Student: The target is the EthD family reductase from Spongiibacter, and the binder is a nanobody; residues are numbered sequentially along each chain.
Target sequence: MIKVSISYFRSDDGCFDHDYYLSTHIPMVKEVLGDVCVRCEIDKGMFGAKSEQQAEVVAAVQLYVTSVDDFNEKFSVAQKAIIRDIKNYTNIMPSMQFSEVVSL
Starting nanobody: EVQLVESGGGLVQAGESLRLSCAASGSLFGLLEMGWYRQPPGKQREGVAAIKFTGGTKYAESVKGRFAISKANAKNTVYLQMNSLRPEDTAVYYCKVELVDDDYWGQGTQVTVSS

Structure prediction before any mutation:
């Protein structure tokens, strides 16, 4: 199983609309992926481990997908629409990483 | 706005290698794809290689197996490793960055491959 991790890191001028992300953007992404996405976890950053530390990751999503090829096939069909929607909830450029899930 | 600066071109002999770099300044917000195009003497500009936001790559048939595209996200830089160069690879090579709303081109860097 493959995990696609998308994170938004805190920045001085960064803004993030969590309600839009949860209610509009991620549902659109899940619709595009269909059965390729077997699990989706959406995170809202709370705080860091040190006293008074703000969360370094403001928001994140973990998409559990059947394979890298399956994800890319589905994503490529709607890539422009998905990426164009980002400006509707944030000015933060997302960070993306693919990982193999080695333990459940 | 995005500004692109290519480097790494030059004159080489057939069979040698070159590595092109394209450094992007400004925001890559909305990035779809980064890539390389070339314009041979007296011909139209043609696609060479591209790398998508998700890391997927594509190549022109004429360069498959010889050229490799990569990017360094921390430096906002895309590279083109050109191996086993041939005289027909002689061209001005252009970096292109495609965002959802705009495309940006570099000034070009000359690659000349002598026999």
């Amino acid at each position: 199983m493959i995990k696609v991790s998308i994170s938004y890191f805190r920045s001085d001028d960064g803004c993030f609309d969590h309600d839009y992300y949860l209610s509009t953007h991620i549902p659109m992404v899940k619709e595009v992926l269909g059965d390729v996405c077997v699990r989706c976890e959406i995170d809202k950053g709370m705080f860091g481990a040190k006293s008074e530390q703000q969360a370094e990751v403001v928001a994140a999503v973990q998409l559990y997908v059947t394979s890298v090829d399956d994800f890319n096939e589905k994503f490529s069909v709607a890539q422009k629409a998905i990426i164009r929607d980002i400006k509707n909830y944030t000015n933060i450029m997302p960070s993306m990483q693919f990982s193999e899930v080695v333990s459940l | 706005e995005v500004q692109l600066v290519e480097s790494g071109g030059g004159l080489v002999q057939a069979g040698e290698s070159l590595r092109l770099s394209c450094a992007a300044s400004g925001s890559l917000f909305g990035l779809l794809e980064m890539g390389w195009y070339r314009q041979p003497p007296g011909k139209q500009r043609e696609g060479v290689a591209a790398i998508k936001f998700t890391g997927g790559t594509k190549y022109a048939e004429s360069v498959k197996g010889r050229f490799a595209i990569s990017k360094a996200n921390a430096k906002n830089t895309v590279y083109l490793q050109m191996n086993s160069l041939r005289p027909e690879d002689t061209a001005v090579y252009y970096c292109k960055v495609e965002l959802v709303d705009d495309d940006y081109w570099g000034q070009g860097t000359q690659v000349t491959v002598s026999s």

Tutor: Every structure and every verdict on binding discussed here comes from computation, not from an experiment.

Student: The first candidate puts serine in place of Gly30, in CDR1. That glycine makes only slight contact with the target's Ile83. What happens?

Tutor: Predicted binding is reduced, so the starting design remains the working design. Ser30 still only grazes Ile83. Serine is small and polar, so it probably offers little to a nonpolar neighbour, but the contacts don't explain why the result is worse rather than equal.

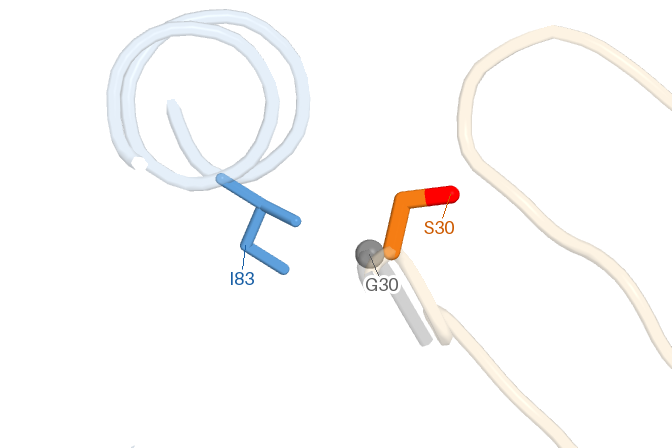
Serine in place of Gly30, with the old residue in gray, the new side chain in orange and the target's Ile83 in blue. Throughout, dashed lines are the polar contacts of just the one model drawn; the discussion ignores those that don't recur across predictions.

Student: What about leucine in place of Gly30, at the same spot beside the target's Ile83?

Tutor: This replacement is expected to enhance affinity, and it becomes part of the working design. Leu30 now rests against the target's Ile83, Ile86 and Lys87. Nearby, Phe53 gains contact with Met93 and Asp101 adds a salt bridge with Lys87, while Leu28 loses its packing on Met93 and the backbone of Val100 loses a hydrogen bond to Arg84. A likely reason for the gain is that a larger, nonpolar side chain covers the two isoleucines.

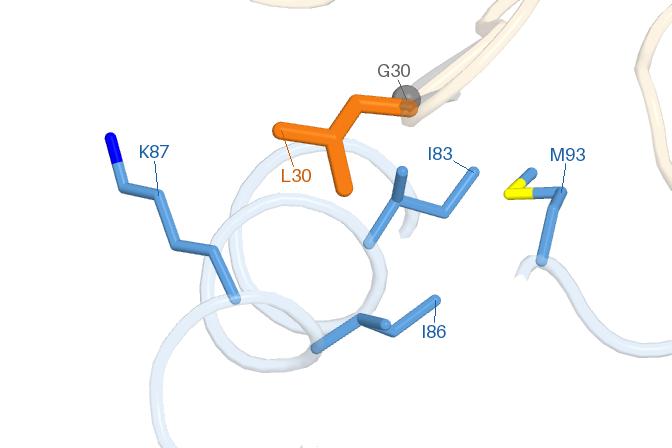
Leucine in place of Gly30, shown with the target's Ile83, Ile86, Lys87 and Met93.

Student: Next, CDR2: tryptophan in place of Thr54, which sits against the target's Phe75 and Met96.

Tutor: The modelled interface deteriorates, and the replacement is dropped. Trp54 meets the same two residues, Phe75 and Met96, and the backbone of Val100 regains its hydrogen bond to Arg84. The much larger ring system finds no new partners here, which may mean its bulk is poorly used.

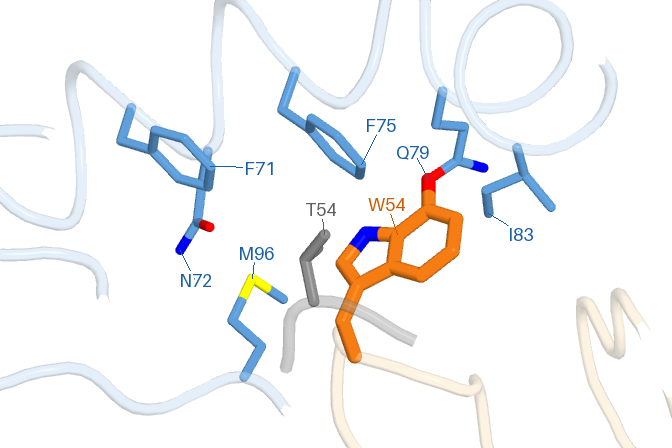
Tryptophan in place of Thr54, shown with the target's Phe71, Asn72, Phe75, Gln79, Ile83 and Met96.

Student: Now a double candidate: arginine in place of Leu32 in CDR1, and valine in place of Gly56 in CDR2. Leu32 packs on the target's Lys80 and Ile83, and its backbone hydrogen-bonds to Gln79. Gly56 has no steady contact.

Tutor: The pair is predicted to be severely damaging, and the working design stands. The model cannot settle on a reliable placement for the complex, so no new contacts can be read. Arginine would bring positive charge close to the target's Lys80 and Arg84, a plausible source of trouble, but this candidate alone cannot say which replacement is responsible.

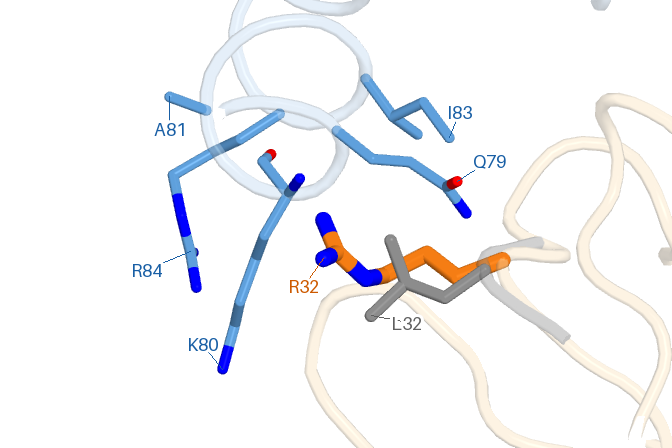
Arginine in place of Leu32, laid onto the earlier design's pose, with the target's Gln79, Lys80, Ala81, Ile83 and Arg84.

Student: In CDR3, glutamate in place of Asp101? The aspartate forms salt bridges with the target's Arg84 and Lys87.

Tutor: Predicted binding is essentially unchanged, and the working design keeps its aspartate. Glu101 holds the salt bridge with Lys87 but not the one with Arg84. Both side chains are acidic, which probably explains why the swap is tolerated.

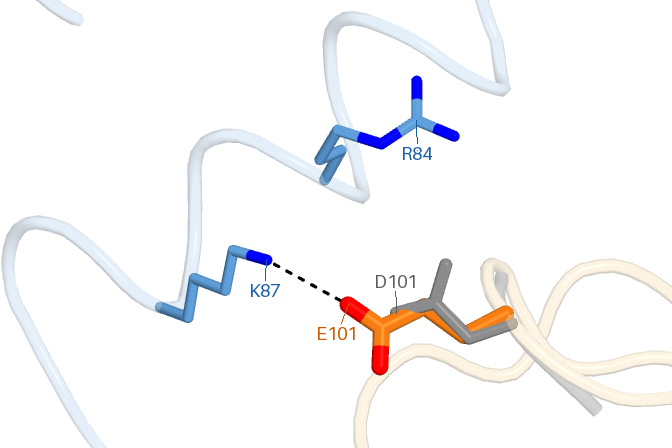
Glutamate in place of Asp101, shown with the target's Arg84 and Lys87.

Student: Then take that same glutamate in place of Asp101 together with valine in place of Gly56. The glycine still has no steady contact, and the aspartate still bridges Arg84 and Lys87.

Tutor: Together they are predicted to be advantageous, and both enter the working design. Val56 packs on the target's Asn72, and Glu101 keeps its salt bridge with Lys87. Since glutamate alone changes almost nothing, the valine seems to matter here, probably by adding side-chain contact where glycine has none. An effect that needs both cannot be excluded.

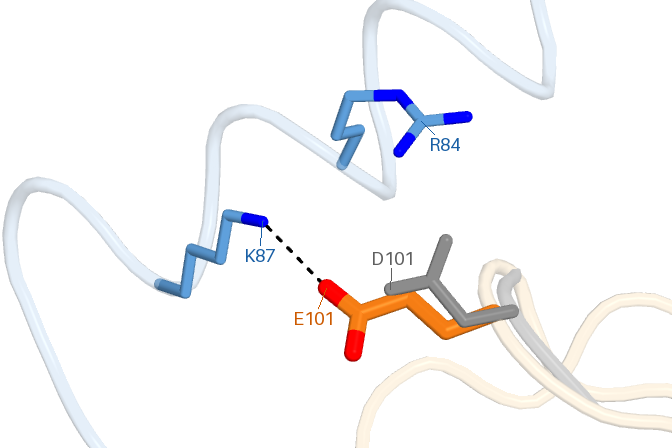
Glutamate in place of Asp101, from the candidate that also carries valine at position 56, shown with the target's Arg84 and Lys87.

Student: Aspartate in place of Val100, also in CDR3? The valine packs on the target's Ile83 and Arg84.

Tutor: A large drop: this one is expected to reduce affinity strongly, and it is set aside. Yet Asp100 forms salt bridges with Arg84 and Lys87, and the binder's Glu98 gains one with Lys80. What disappears is the contact with Ile83, along with Leu32's packing on Lys80. Apparently the added charge pairs do not make up for the lost nonpolar contact.

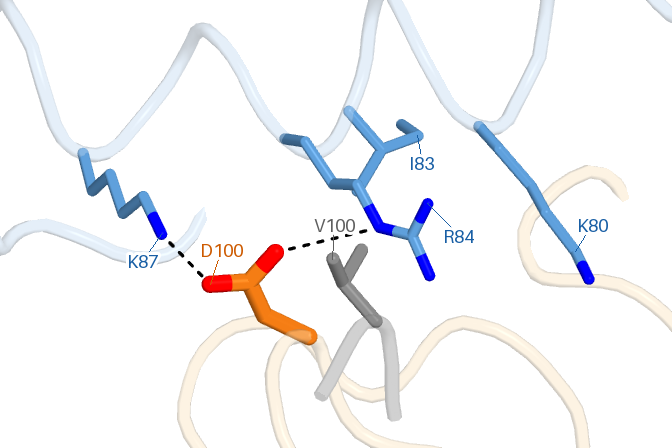
Aspartate in place of Val100, shown with the target's Lys80, Ile83, Arg84 and Lys87.

Student: If a nonpolar residue belongs there, how about tryptophan in place of Val100, against the same Ile83 and Arg84?

Tutor: The modelled interface deteriorates badly, and valine stays. No dependable placement emerges, so there are no new contacts to describe. Tryptophan is far larger than valine, and the space at this position may be too small for it.

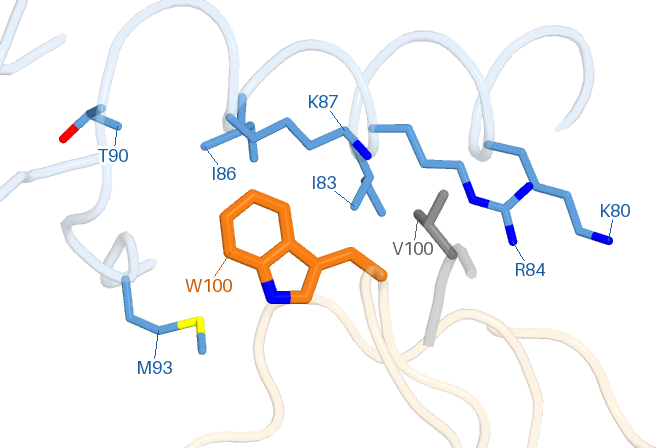
Tryptophan in place of Val100, shown with the target's Lys80, Ile83, Arg84, Ile86, Lys87, Thr90 and Met93.

Student: Back in CDR1, glutamate in place of Leu28, which only brushes the target's Met93.

Tutor: Despite that light contact, the replacement is predicted to be highly damaging, and the working design keeps Leu28. Again the model gives no trustworthy pose. Swapping a nonpolar side chain for a charged one could be the cause, but the contacts do not show how.

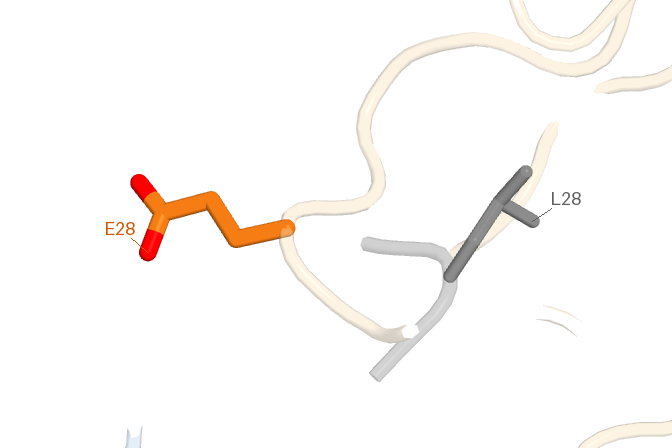
Glutamate in place of Leu28, laid onto the earlier design's pose, with no target residue close enough to be drawn.

Student: Tryptophan in place of Thr54 again, now that the working design carries Val56 and Glu101? The threonine still packs on the target's Phe75 and Met96.

Tutor: This time predicted binding is improved, and Trp54 is carried forward. It packs on the target's Phe71, Phe75, Ser76, Gln79, Met96 and Phe98, and hydrogen-bonds to Asn72. Lys52 gains a hydrogen bond to Gln79, Leu32 packs on Gln79, and Val56 reaches Phe98; Phe29 loses Ile92 and Leu30 loses Lys87. A large aromatic side chain suits this mostly nonpolar, aromatic surface, and here it seems to be fully used. Which of the two earlier changes makes the difference is not resolved.

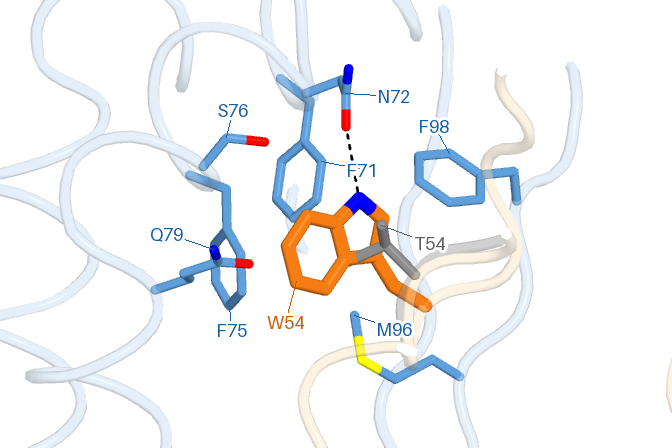
Tryptophan in place of Thr54, shown with the target's Phe71, Asn72, Phe75, Ser76, Gln79, Met96 and Phe98.

Student: Beside it in CDR2, tyrosine in place of Lys52, which hydrogen-bonds to the target's Gln79?

Tutor: Predicted binding holds about level, so lysine remains. Tyr52 packs on Ser76 and Gln79 instead, and Leu30 regains Lys87. Packing by the larger aromatic residue probably offsets the lost hydrogen bond.

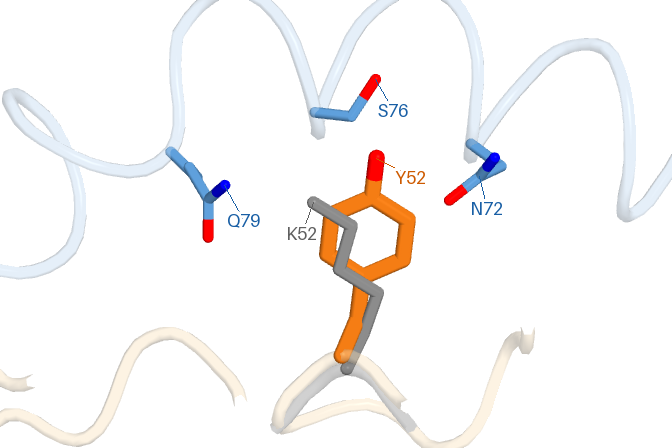
Tyrosine in place of Lys52, shown with the target's Asn72, Ser76 and Gln79.

Student: Phenylalanine in place of Leu31, in CDR1? The leucine lightly touches the target's Ile83 and Met93.

Tutor: It is predicted to be strongly damaging, and Leu31 stays. Phe31 keeps only a faint touch on Met93, while neighbouring Phe29 trades Lys87 for Ile92. These are small shifts for so large a loss, and the contacts do not account for it.

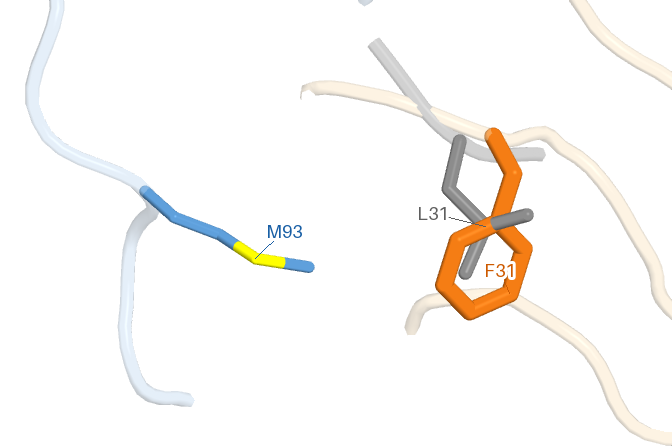
Phenylalanine in place of Leu31, shown with the target's Met93.

Student: Another pair: glutamine in place of Leu32, and lysine in place of Glu101. Leu32 packs on the target's Gln79, Lys80 and Ile83, and Glu101 now has its salt bridge with Arg84.

Tutor: The combination is expected to reduce affinity sharply, and neither is kept. Gln32 packs only on Ile83, and Lys101 has no steady partner. Lysine has the same charge as Arg84, so it cannot replace the salt bridge, but the losses at the two positions cannot be weighed separately.

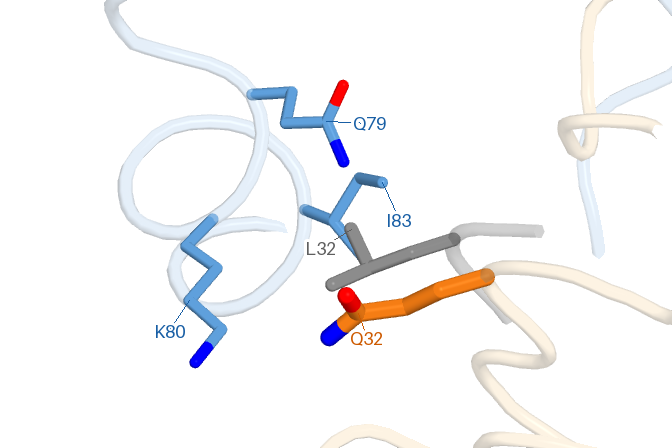
Glutamine in place of Leu32, shown with the target's Gln79, Lys80 and Ile83.

Student: Leucine in place of Trp54, with isoleucine in place of Val100? The tryptophan has its broad set of contacts, from Phe71 to Phe98 plus the hydrogen bond to Asn72, and the valine packs on Ile83 and Arg84.

Tutor: The modelled interface is much worse, and the working design is unchanged. With no reliable pose, new contacts are unknown. Leucine is smaller than tryptophan and not aromatic, so it probably cannot cover the same surface, though the isoleucine may contribute to the damage.

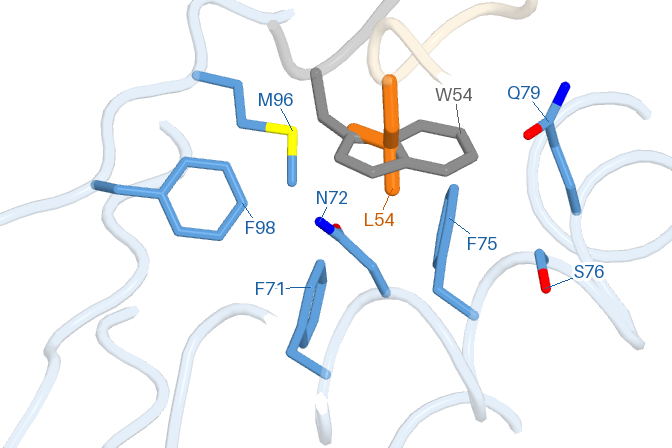
Leucine in place of Trp54, shown with the target's Phe71, Asn72, Phe75, Ser76, Gln79, Met96 and Phe98.

Student: Glycine in place of Leu30, with methionine in place of Val56? Leu30 packs on the target's Ile83 and Ile86, Val56 on Asn72 and Phe98.

Tutor: Predicted binding is reduced, and both originals remain. Gly30 merely grazes Ile83, and Met56 keeps Asn72 but not Phe98. Leu31 gains Met93, while Phe29 loses it and Trp54 loses Phe71. Losing the nonpolar side chain at position 30 probably hurts, as leucine helped there on its own; methionine's share is unclear.

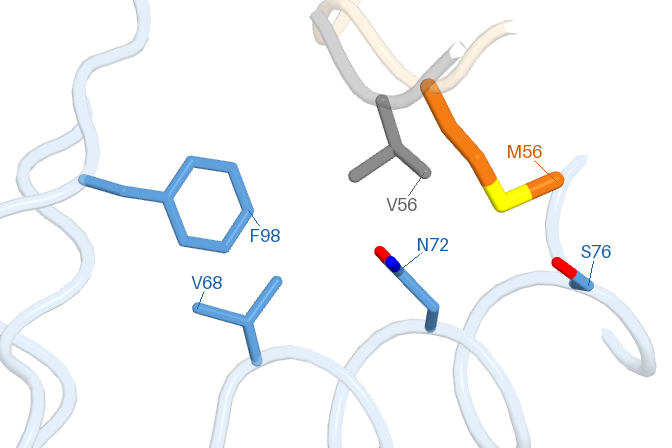
Methionine in place of Val56, shown with the target's Val68, Asn72, Ser76 and Phe98.

Student: And proline in place of Leu28, which still only brushes Met93?

Tutor: It is predicted to be severely damaging, and Leu28 is retained. Pro28 has no steady contact, and its neighbours lose some of theirs: Phe29 leaves Lys87, Leu30 leaves Ile86 and Leu32 leaves Gln79. The harm seems to spread through CDR1, though the contacts don't reveal why.

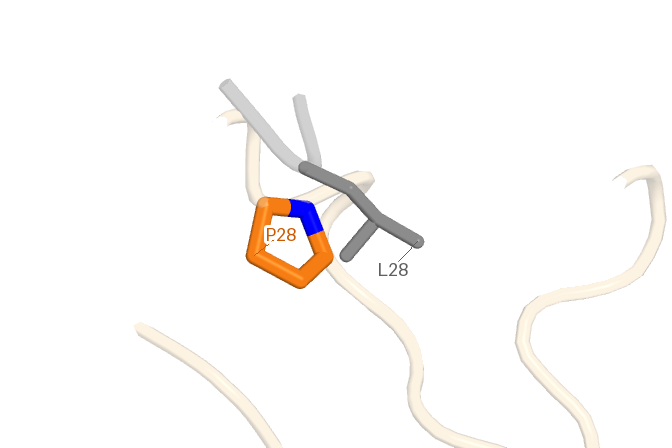
Proline in place of Leu28, with no target residue close enough to be drawn.

Student: So which design is best overall?

Tutor: The one carrying Leu30, Trp54, Val56 and Glu101, whose predicted binding is much improved over the start.
Final nanobody: EVQLVESGGGLVQAGESLRLSCAASGSLFLLLEMGWYRQPPGKQREGVAAIKFWGVTKYAESVKGRFAISKANAKNTVYLQMNSLRPEDTAVYYCKVELVEDDYWGQGTQVTVSS

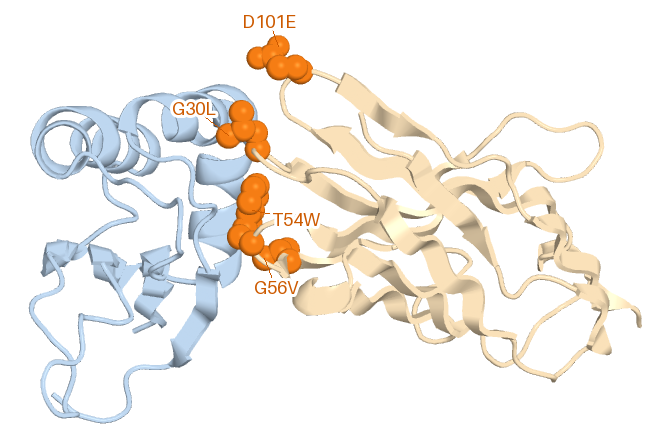
The whole final complex, with the target in pale blue, the binder in pale orange and the side chains that differ from the start as orange spheres.

Student: What does this target want from a binder?

Tutor: The predictions favor a nonpolar surface with an acidic residue at its edge.

In CDR1, they favor leucine at position 30, against the target's Ile83 and Ile86; glycine and serine fare worse. Leu32 looks important too, since polar or charged substitutes fail there, though only ever in pairs. Leu28 and Leu31 touch little, yet every replacement tried at either is costly, so they are best left alone. Phe29 and Phe53, never varied, pack on nonpolar residues including Met93.

In CDR2, tryptophan at position 54 is favored over the target's Phe71, Phe75, Met96 and Phe98, but only in the setting that includes Val56 and Glu101. Valine at position 56 appears helpful, though it was never tested alone. Position 52 accepts lysine or tyrosine.

In CDR3, keep valine at position 100: aspartate and tryptophan both do badly, and isoleucine fails in a pair. At position 101, either acid suits the target's basic Arg84 and Lys87, while lysine, tested only in a pair, is best avoided.